Substitutions in a minibinder against a SufBD core domain protein

The target is a SUF system FeS cluster assembly SufBD core domain-containing protein.

Target sequence: MKTFKILKDQHQEIKLTKPGQYLIELVGSGSSVEITGVFRSQKTEQKKIEVIIHHQAAHTQANTILKGVASDQSFLQLKGKIIINEKCGDTQSFLTERVLLLSEQAKAETVPDLEIKTDDVKCSHAASISSIPEEHLFYLQSRGIKKKTAEEMIVEGFLTI

Starting minibinder: GRISEKTHEQANELLDEIFKELAKKGLKFSIRYATLTDENGNQYIKITVKIYDTGEILKFKLN

Folding the sequences together gives this model.
Amino acid sequence: MKTFKILKDQHQEIKLTKPGQYLIELVGSGSSVEITGVFRSQKTEQKKIEVIIHHQAAHTQANTILKGVASDQSFLQLKGKIIINEKCGDTQSFLTERVLLLSEQAKAETVPDLEIKTDDVKCSHAASISSIPEEHLFYLQSRGIKKKTAEEMIVEGFLTI
Amino acid sequence: GRISEKTHEQANELLDEIFKELAKKGLKFSIRYATLTDENGNQYIKITVKIYDTGEILKFKLN
Repeated sequence: MKTFKILKDQHQEIKLTKPGQYLIELVGSGSSVEITGVFRSQKTEQKKIEVIIHHQAAHTQANTILKGVASDQSFLQLKGKIIINEKCGDTQSFLTERVLLLSEQAKAETVPDLEIKTDDVKCSHAASISSIPEEHLFYLQSRGIKKKTAEEMIVEGFLTI
Repeated sequence: GRISEKTHEQANELLDEIFKELAKKGLKFSIRYATLTDENGNQYIKITVKIYDTGEILKFKLN
């Protein structure tokens, strides 16, 4: 497990690409973080990512976006958790988990989790697992773009944050 | 089968409403939203709400 500590009045941007567990601790008042995670699973890979955002002080902010692409017969699990401790008001934390499936046999799980122990917070989480949009794929191919290239274009657009 | 985008949207809207209601009441709570696969390969959404102040646990399943 890899741990990041965000100190008083500190802002960090964190980019995640490897599977595993991550703990982001907003330990100081006025701390903020932007977390972006981009993950791919292919062939028979099974990848699990867990990101815990732990607000331990008041006046903290976090924005977390986790995106994944799963192909072939692979499995991808995205778990995100927001924990807001007691007496940590004036806090904002947002978590988005999205996965795009490129094949019929690809599988994914999204598990956004939220634990609120104080009032005066703005918090939300959202998740979705979608399949490649066949209409967009057919449109690109109708314009002379080979299927593999069209898929790559859709994946790149999906993964752009 | 797989969960549609419409079902994901419905689940996200329900979670938003639950969060706002509990937060407005000043309650301490947890919400878990899991998109899982059952034994037959079909996806479903399981929502678990735990209200710490009352000990109440609410569970919802969408597919």

Every structure and outcome here is computed, and none comes from a binding measurement.

The first step puts isoleucine in place of the binder's Phe29 and histidine in place of Leu36, and the variant ranks lower than the start. Both sit on the binder's first strand, where Phe29 packs against target Ile116 and pairs with its backbone, and Leu36 rests on target Glu109. Lost packing may be the cost, but the variant has no reliable pose and the two effects cannot be separated.

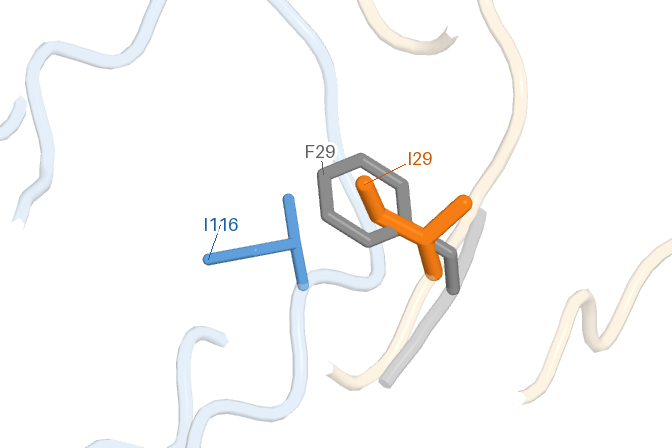
Isoleucine in place of Phe29, overlaid on the earlier pose near target Ile116, with the old side chain gray, the new one orange and the target blue. Only one of the repeated predictions is pictured each time, with dashes for its possible hydrogen bonds; some don't hold up in repeat predictions, and the text doesn't count them.

Glutamate in place of Tyr33, on the same strand, leaves the ranking about level. Tyrosine touches target Pro112, His125 and Ala127, whereas glutamate keeps only the packing and backbone hydrogen bond with Pro112. The ring therefore seems dispensable. The start remains the running best.

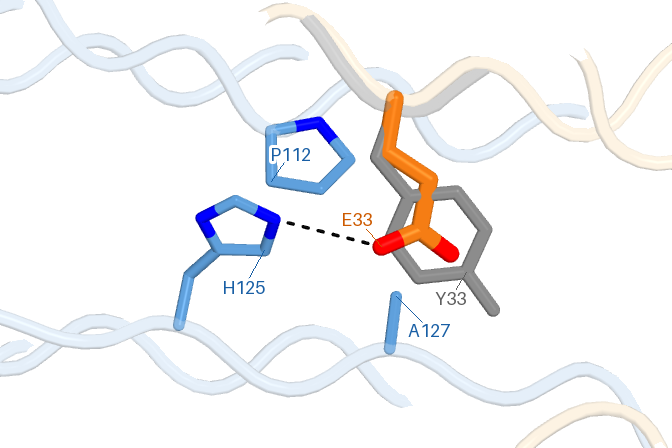
Glutamate in place of Tyr33, with target Pro112, His125 and Ala127.

With tyrosine in place of Glu5 on the binder's helix, the prediction hardly moves. Glutamate grazes target Ser130 and tyrosine grazes target Arg98, so neither appears to contribute much, and the substitution is not kept.

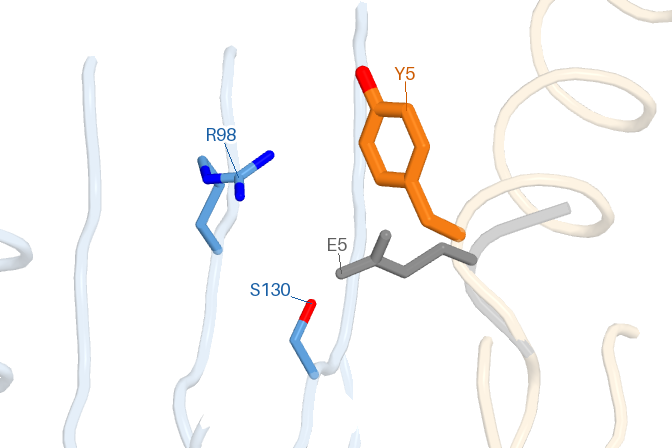
Tyrosine in place of Glu5, with target Arg98 and Ser130.

Next come threonine in place of Ser30 and leucine in place of Gln43, and the modelled interaction gets weaker. Ser30, on the first strand, only brushes target Leu114 and Glu115, as Gln43 on the second strand does target Ala108 and Ile129. The variant cannot be placed with confidence, and such faint contacts do not explain the loss.

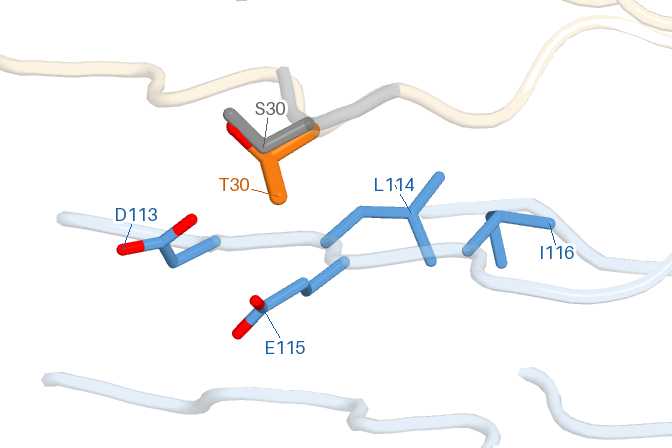
Threonine in place of Ser30, overlaid on the earlier pose beside target Asp113 to Ile116.

Serine in place of Lys28, together with glutamine in place of Ile31, comes out behind in the prediction. From a binder loop, Lys28 forms a salt bridge with target Glu86 and touches Lys117, while Ile31 pairs with the backbone of target Leu114. Removing the charge or a hydrophobic, strand-favoring side chain could be responsible, but no dependable pose emerges.

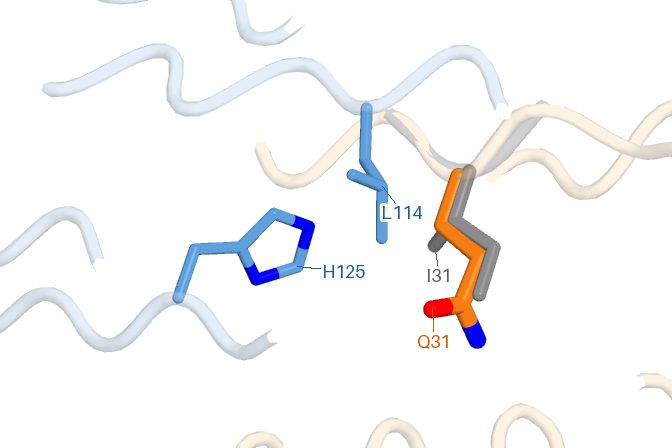
Glutamine in place of Ile31, overlaid on the earlier pose near target Leu114 and His125.

Isoleucine in place of Ala34 ranks lower than the start. The alanine's methyl group, on the first strand, lies against target Val111. A larger, branched side chain may not fit there, although the variant's contacts are uncertain.

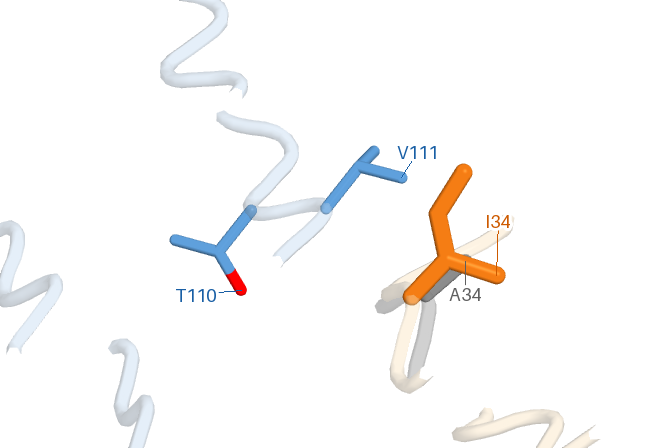
Isoleucine in place of Ala34, overlaid on the earlier pose near target Thr110 and Val111.

Glutamine in place of Tyr33 ranks higher and becomes the running best. It retains the backbone bond and packing with target Pro112 but gives up the ring's contacts with His125 and Ala127, and the binder's Lys28 loses its salt bridge. These contacts do not explain the gain. Since glutamate made no difference here, a neutral amide may suit the site better than a charge of similar size.

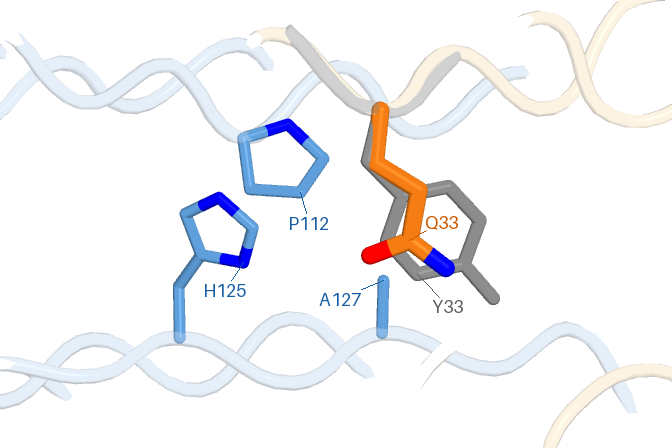
Glutamine in place of Tyr33, with target Pro112, His125 and Ala127.

On this new background, valine in place of Ile31 makes the modelled interaction far weaker. Isoleucine's backbone bond to target Leu114 should be equally available to valine, yet the variant has no trustworthy pose. The extra carbon perhaps supports the packing that holds the strand in position.

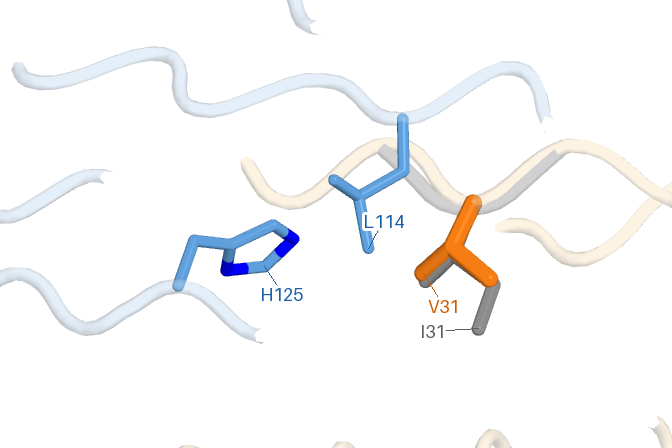
Valine in place of Ile31, with target Leu114 and His125.

Lysine in place of Arg32 falls far behind in the prediction. Arginine reaches from the first strand to lie on target Val111 and form a salt bridge with Asp113. Lysine keeps the charge but yields no clear pose, suggesting that arginine's length or broad guanidinium group matters.

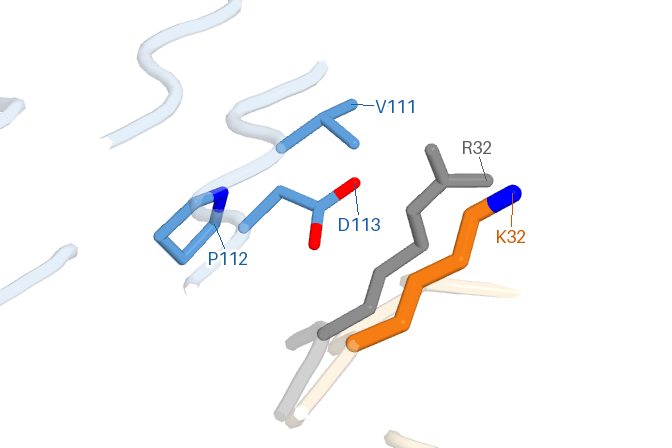
Lysine in place of Arg32, with target Val111, Pro112 and Asp113.

With glutamine in place of Ala23 on the helix, the modelled interaction gets stronger. Alanine has no steady contact, whereas glutamine reaches target Asp119 and Val121, packing against both and hydrogen bonding to their backbones. The binder's Gln33 also gains a hydrogen bond to target His125. The longer polar side chain plausibly anchors this end of the helix, and it is carried forward.

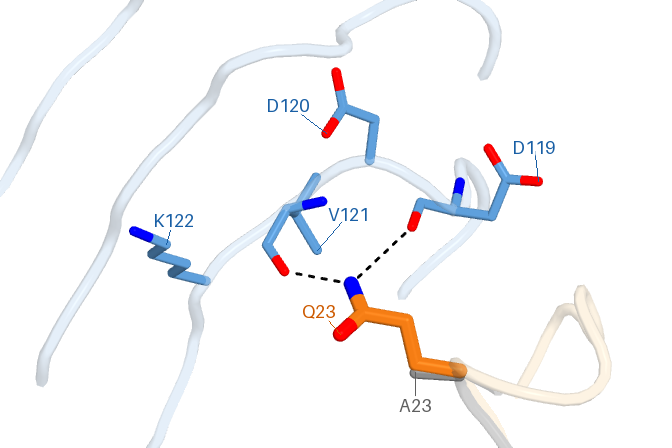
Glutamine in place of Ala23, with target Asp119 to Lys122.

Phenylalanine in place of Ala34 ranks far lower than the running best. Alanine's contact with target Val111 gives way to an uncertain pose. Taken with the isoleucine result, this points to a space that tolerates little bulk.

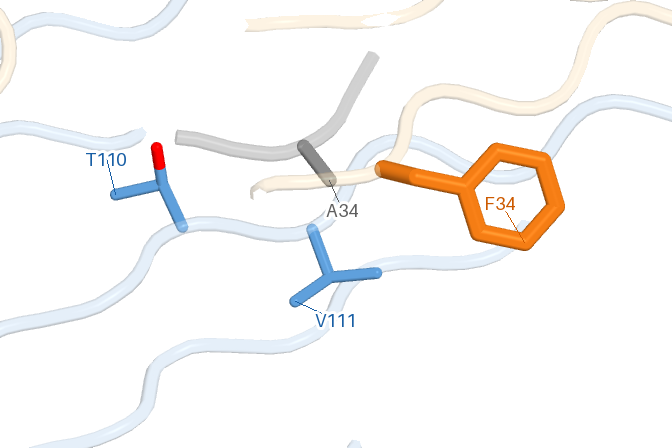
Phenylalanine in place of Ala34, with target Thr110 and Val111.

Lysine in place of Arg32 is tried again, now alongside Gln23, and comes out far behind in the prediction, with no reliable pose. Here arginine touches target Val111 and Asp113 without the salt bridge, and sits near the like charge of target Lys79. That strengthens the inference that its shape counts beyond its charge.

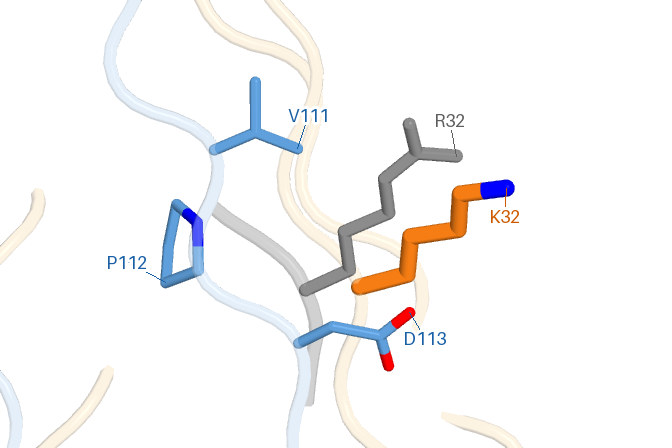
Lysine in place of Arg32, beside target Val111 to Asp113.

When glutamine goes in place of Thr35, the design ranks far lower. Threonine pairs backbone to backbone with target Thr110, makes a further hydrogen bond to it and packs against Ile129. Glutamine still bonds to Thr110 and touches Glu109, but loses the backbone pairing and the Ile129 contact. The binder's Gln33, Ala34 and Leu36 lose contacts too, so this end of the strand seems to loosen.

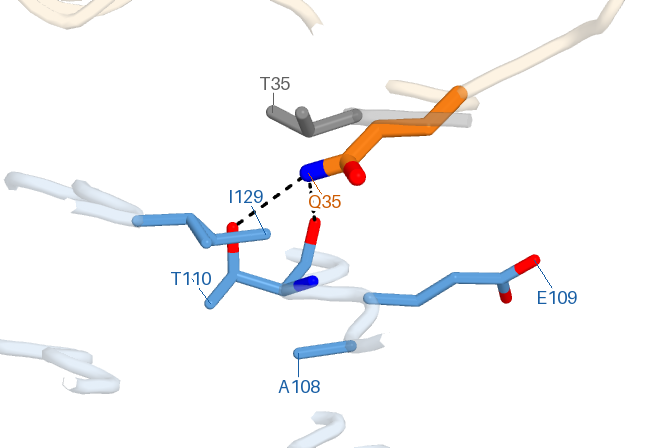
Glutamine in place of Thr35, with target Ala108, Glu109, Thr110 and Ile129.

Arginine in place of Tyr52 leaves the modelled interaction much weaker. This loop tyrosine lies against target Glu115 and hydrogen bonds to it. Although arginine offers an opposite charge, the variant cannot be placed reliably, so charge apparently does not make up for the ring.

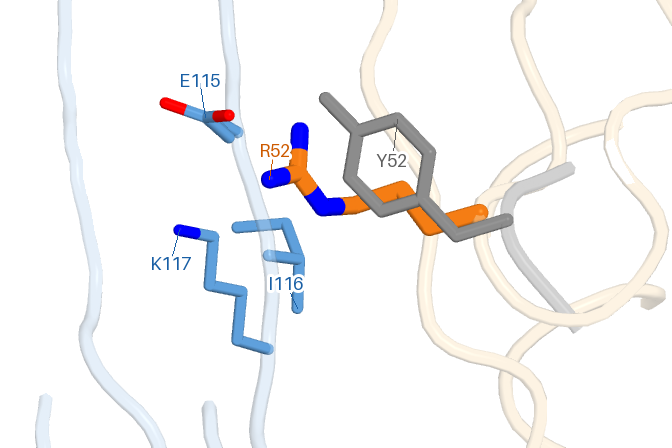
Arginine in place of Tyr52, overlaid on the earlier pose near target Glu115, Ile116 and Lys117.

Aspartate in place of Glu5 and phenylalanine in place of Leu15, both on the helix, come out far ahead in the prediction and are kept. Leucine touches only target His125, while phenylalanine also reaches Leu114. Aspartate merely brushes target Ser130, to which Glu5 had a hydrogen bond, and the binder's Asn12 and Gln23 lose some packing. Wider hydrophobic contact is a plausible cause, though this step alone cannot assign the credit.

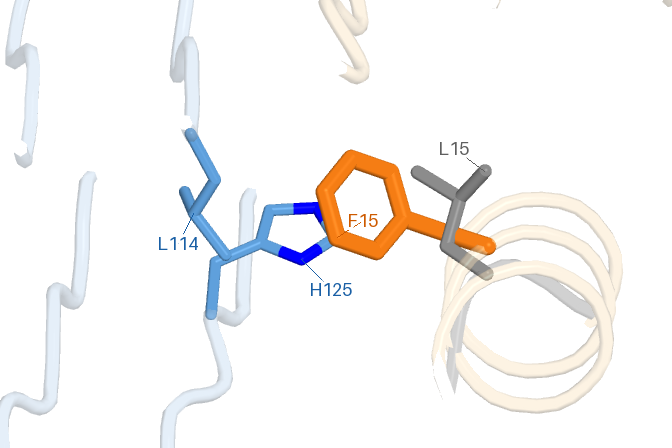
Phenylalanine in place of Leu15, with target Leu114 and His125.

Restoring glutamate in place of Asp5 ranks about the same, so the running best keeps aspartate. The faint touch on target Ser130 disappears and no steady contact replaces it. Because Phe15 stays in place, this reversal points to it as the source of the previous gain.

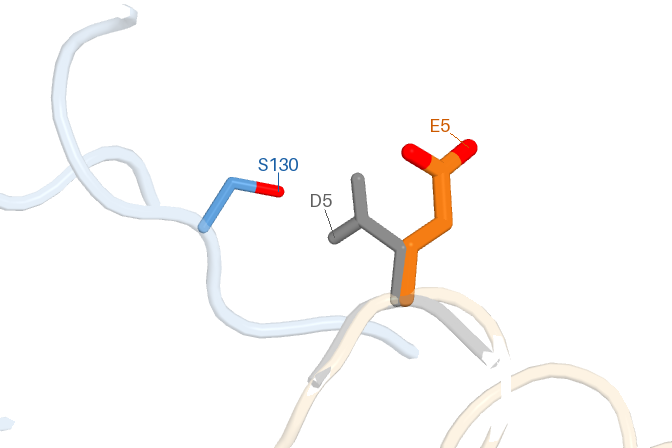
Glutamate in place of Asp5, with target Ser130.

The best design overall carries Asp5, Phe15, Gln23 and Gln33. It ranks far higher than the start, and its interface is predicted with confidence.

Final sequence: GRISDKTHEQANELFDEIFKELQKKGLKFSIRQATLTDENGNQYIKITVKIYDTGEILKFKLN

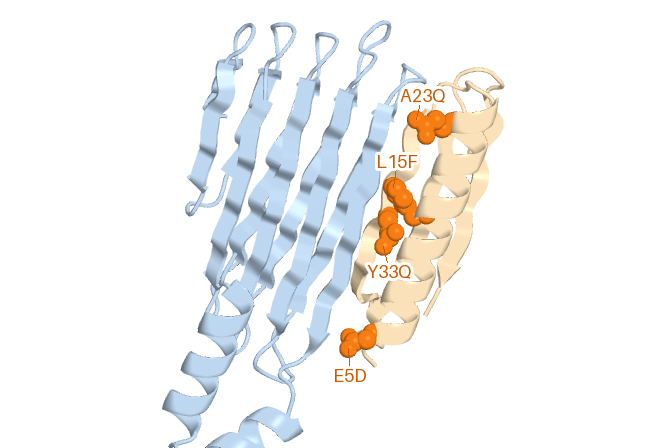
The final complex, with the target pale blue, the binder pale orange and side chains that differ from the start as orange spheres.

The predictions favor a binder strand that pairs with target Ile116, Leu114, Pro112 and Thr110 through positions 29, 31, 33 and 35. Along it they prefer isoleucine at 31, arginine at 32, a neutral amide at 33, a small residue at 34 and threonine at 35, with Tyr52 nearby against target Glu115. On the helix they favor an aromatic ring at 15, against target Leu114 and His125, and a side chain at 23 long enough to hydrogen bond to the target backbone. The binder's Arg2, His8, Asn12 and Phe19 also form part of the modelled interface but were never varied, and Lys28, Phe29, Ser30 and Leu36 were changed only in pairs. Position 5 seems to matter little. The predictions disfavor bulk at 34, glutamine at 35, arginine at 52, and even the conservative choices of valine at 31 and lysine at 32.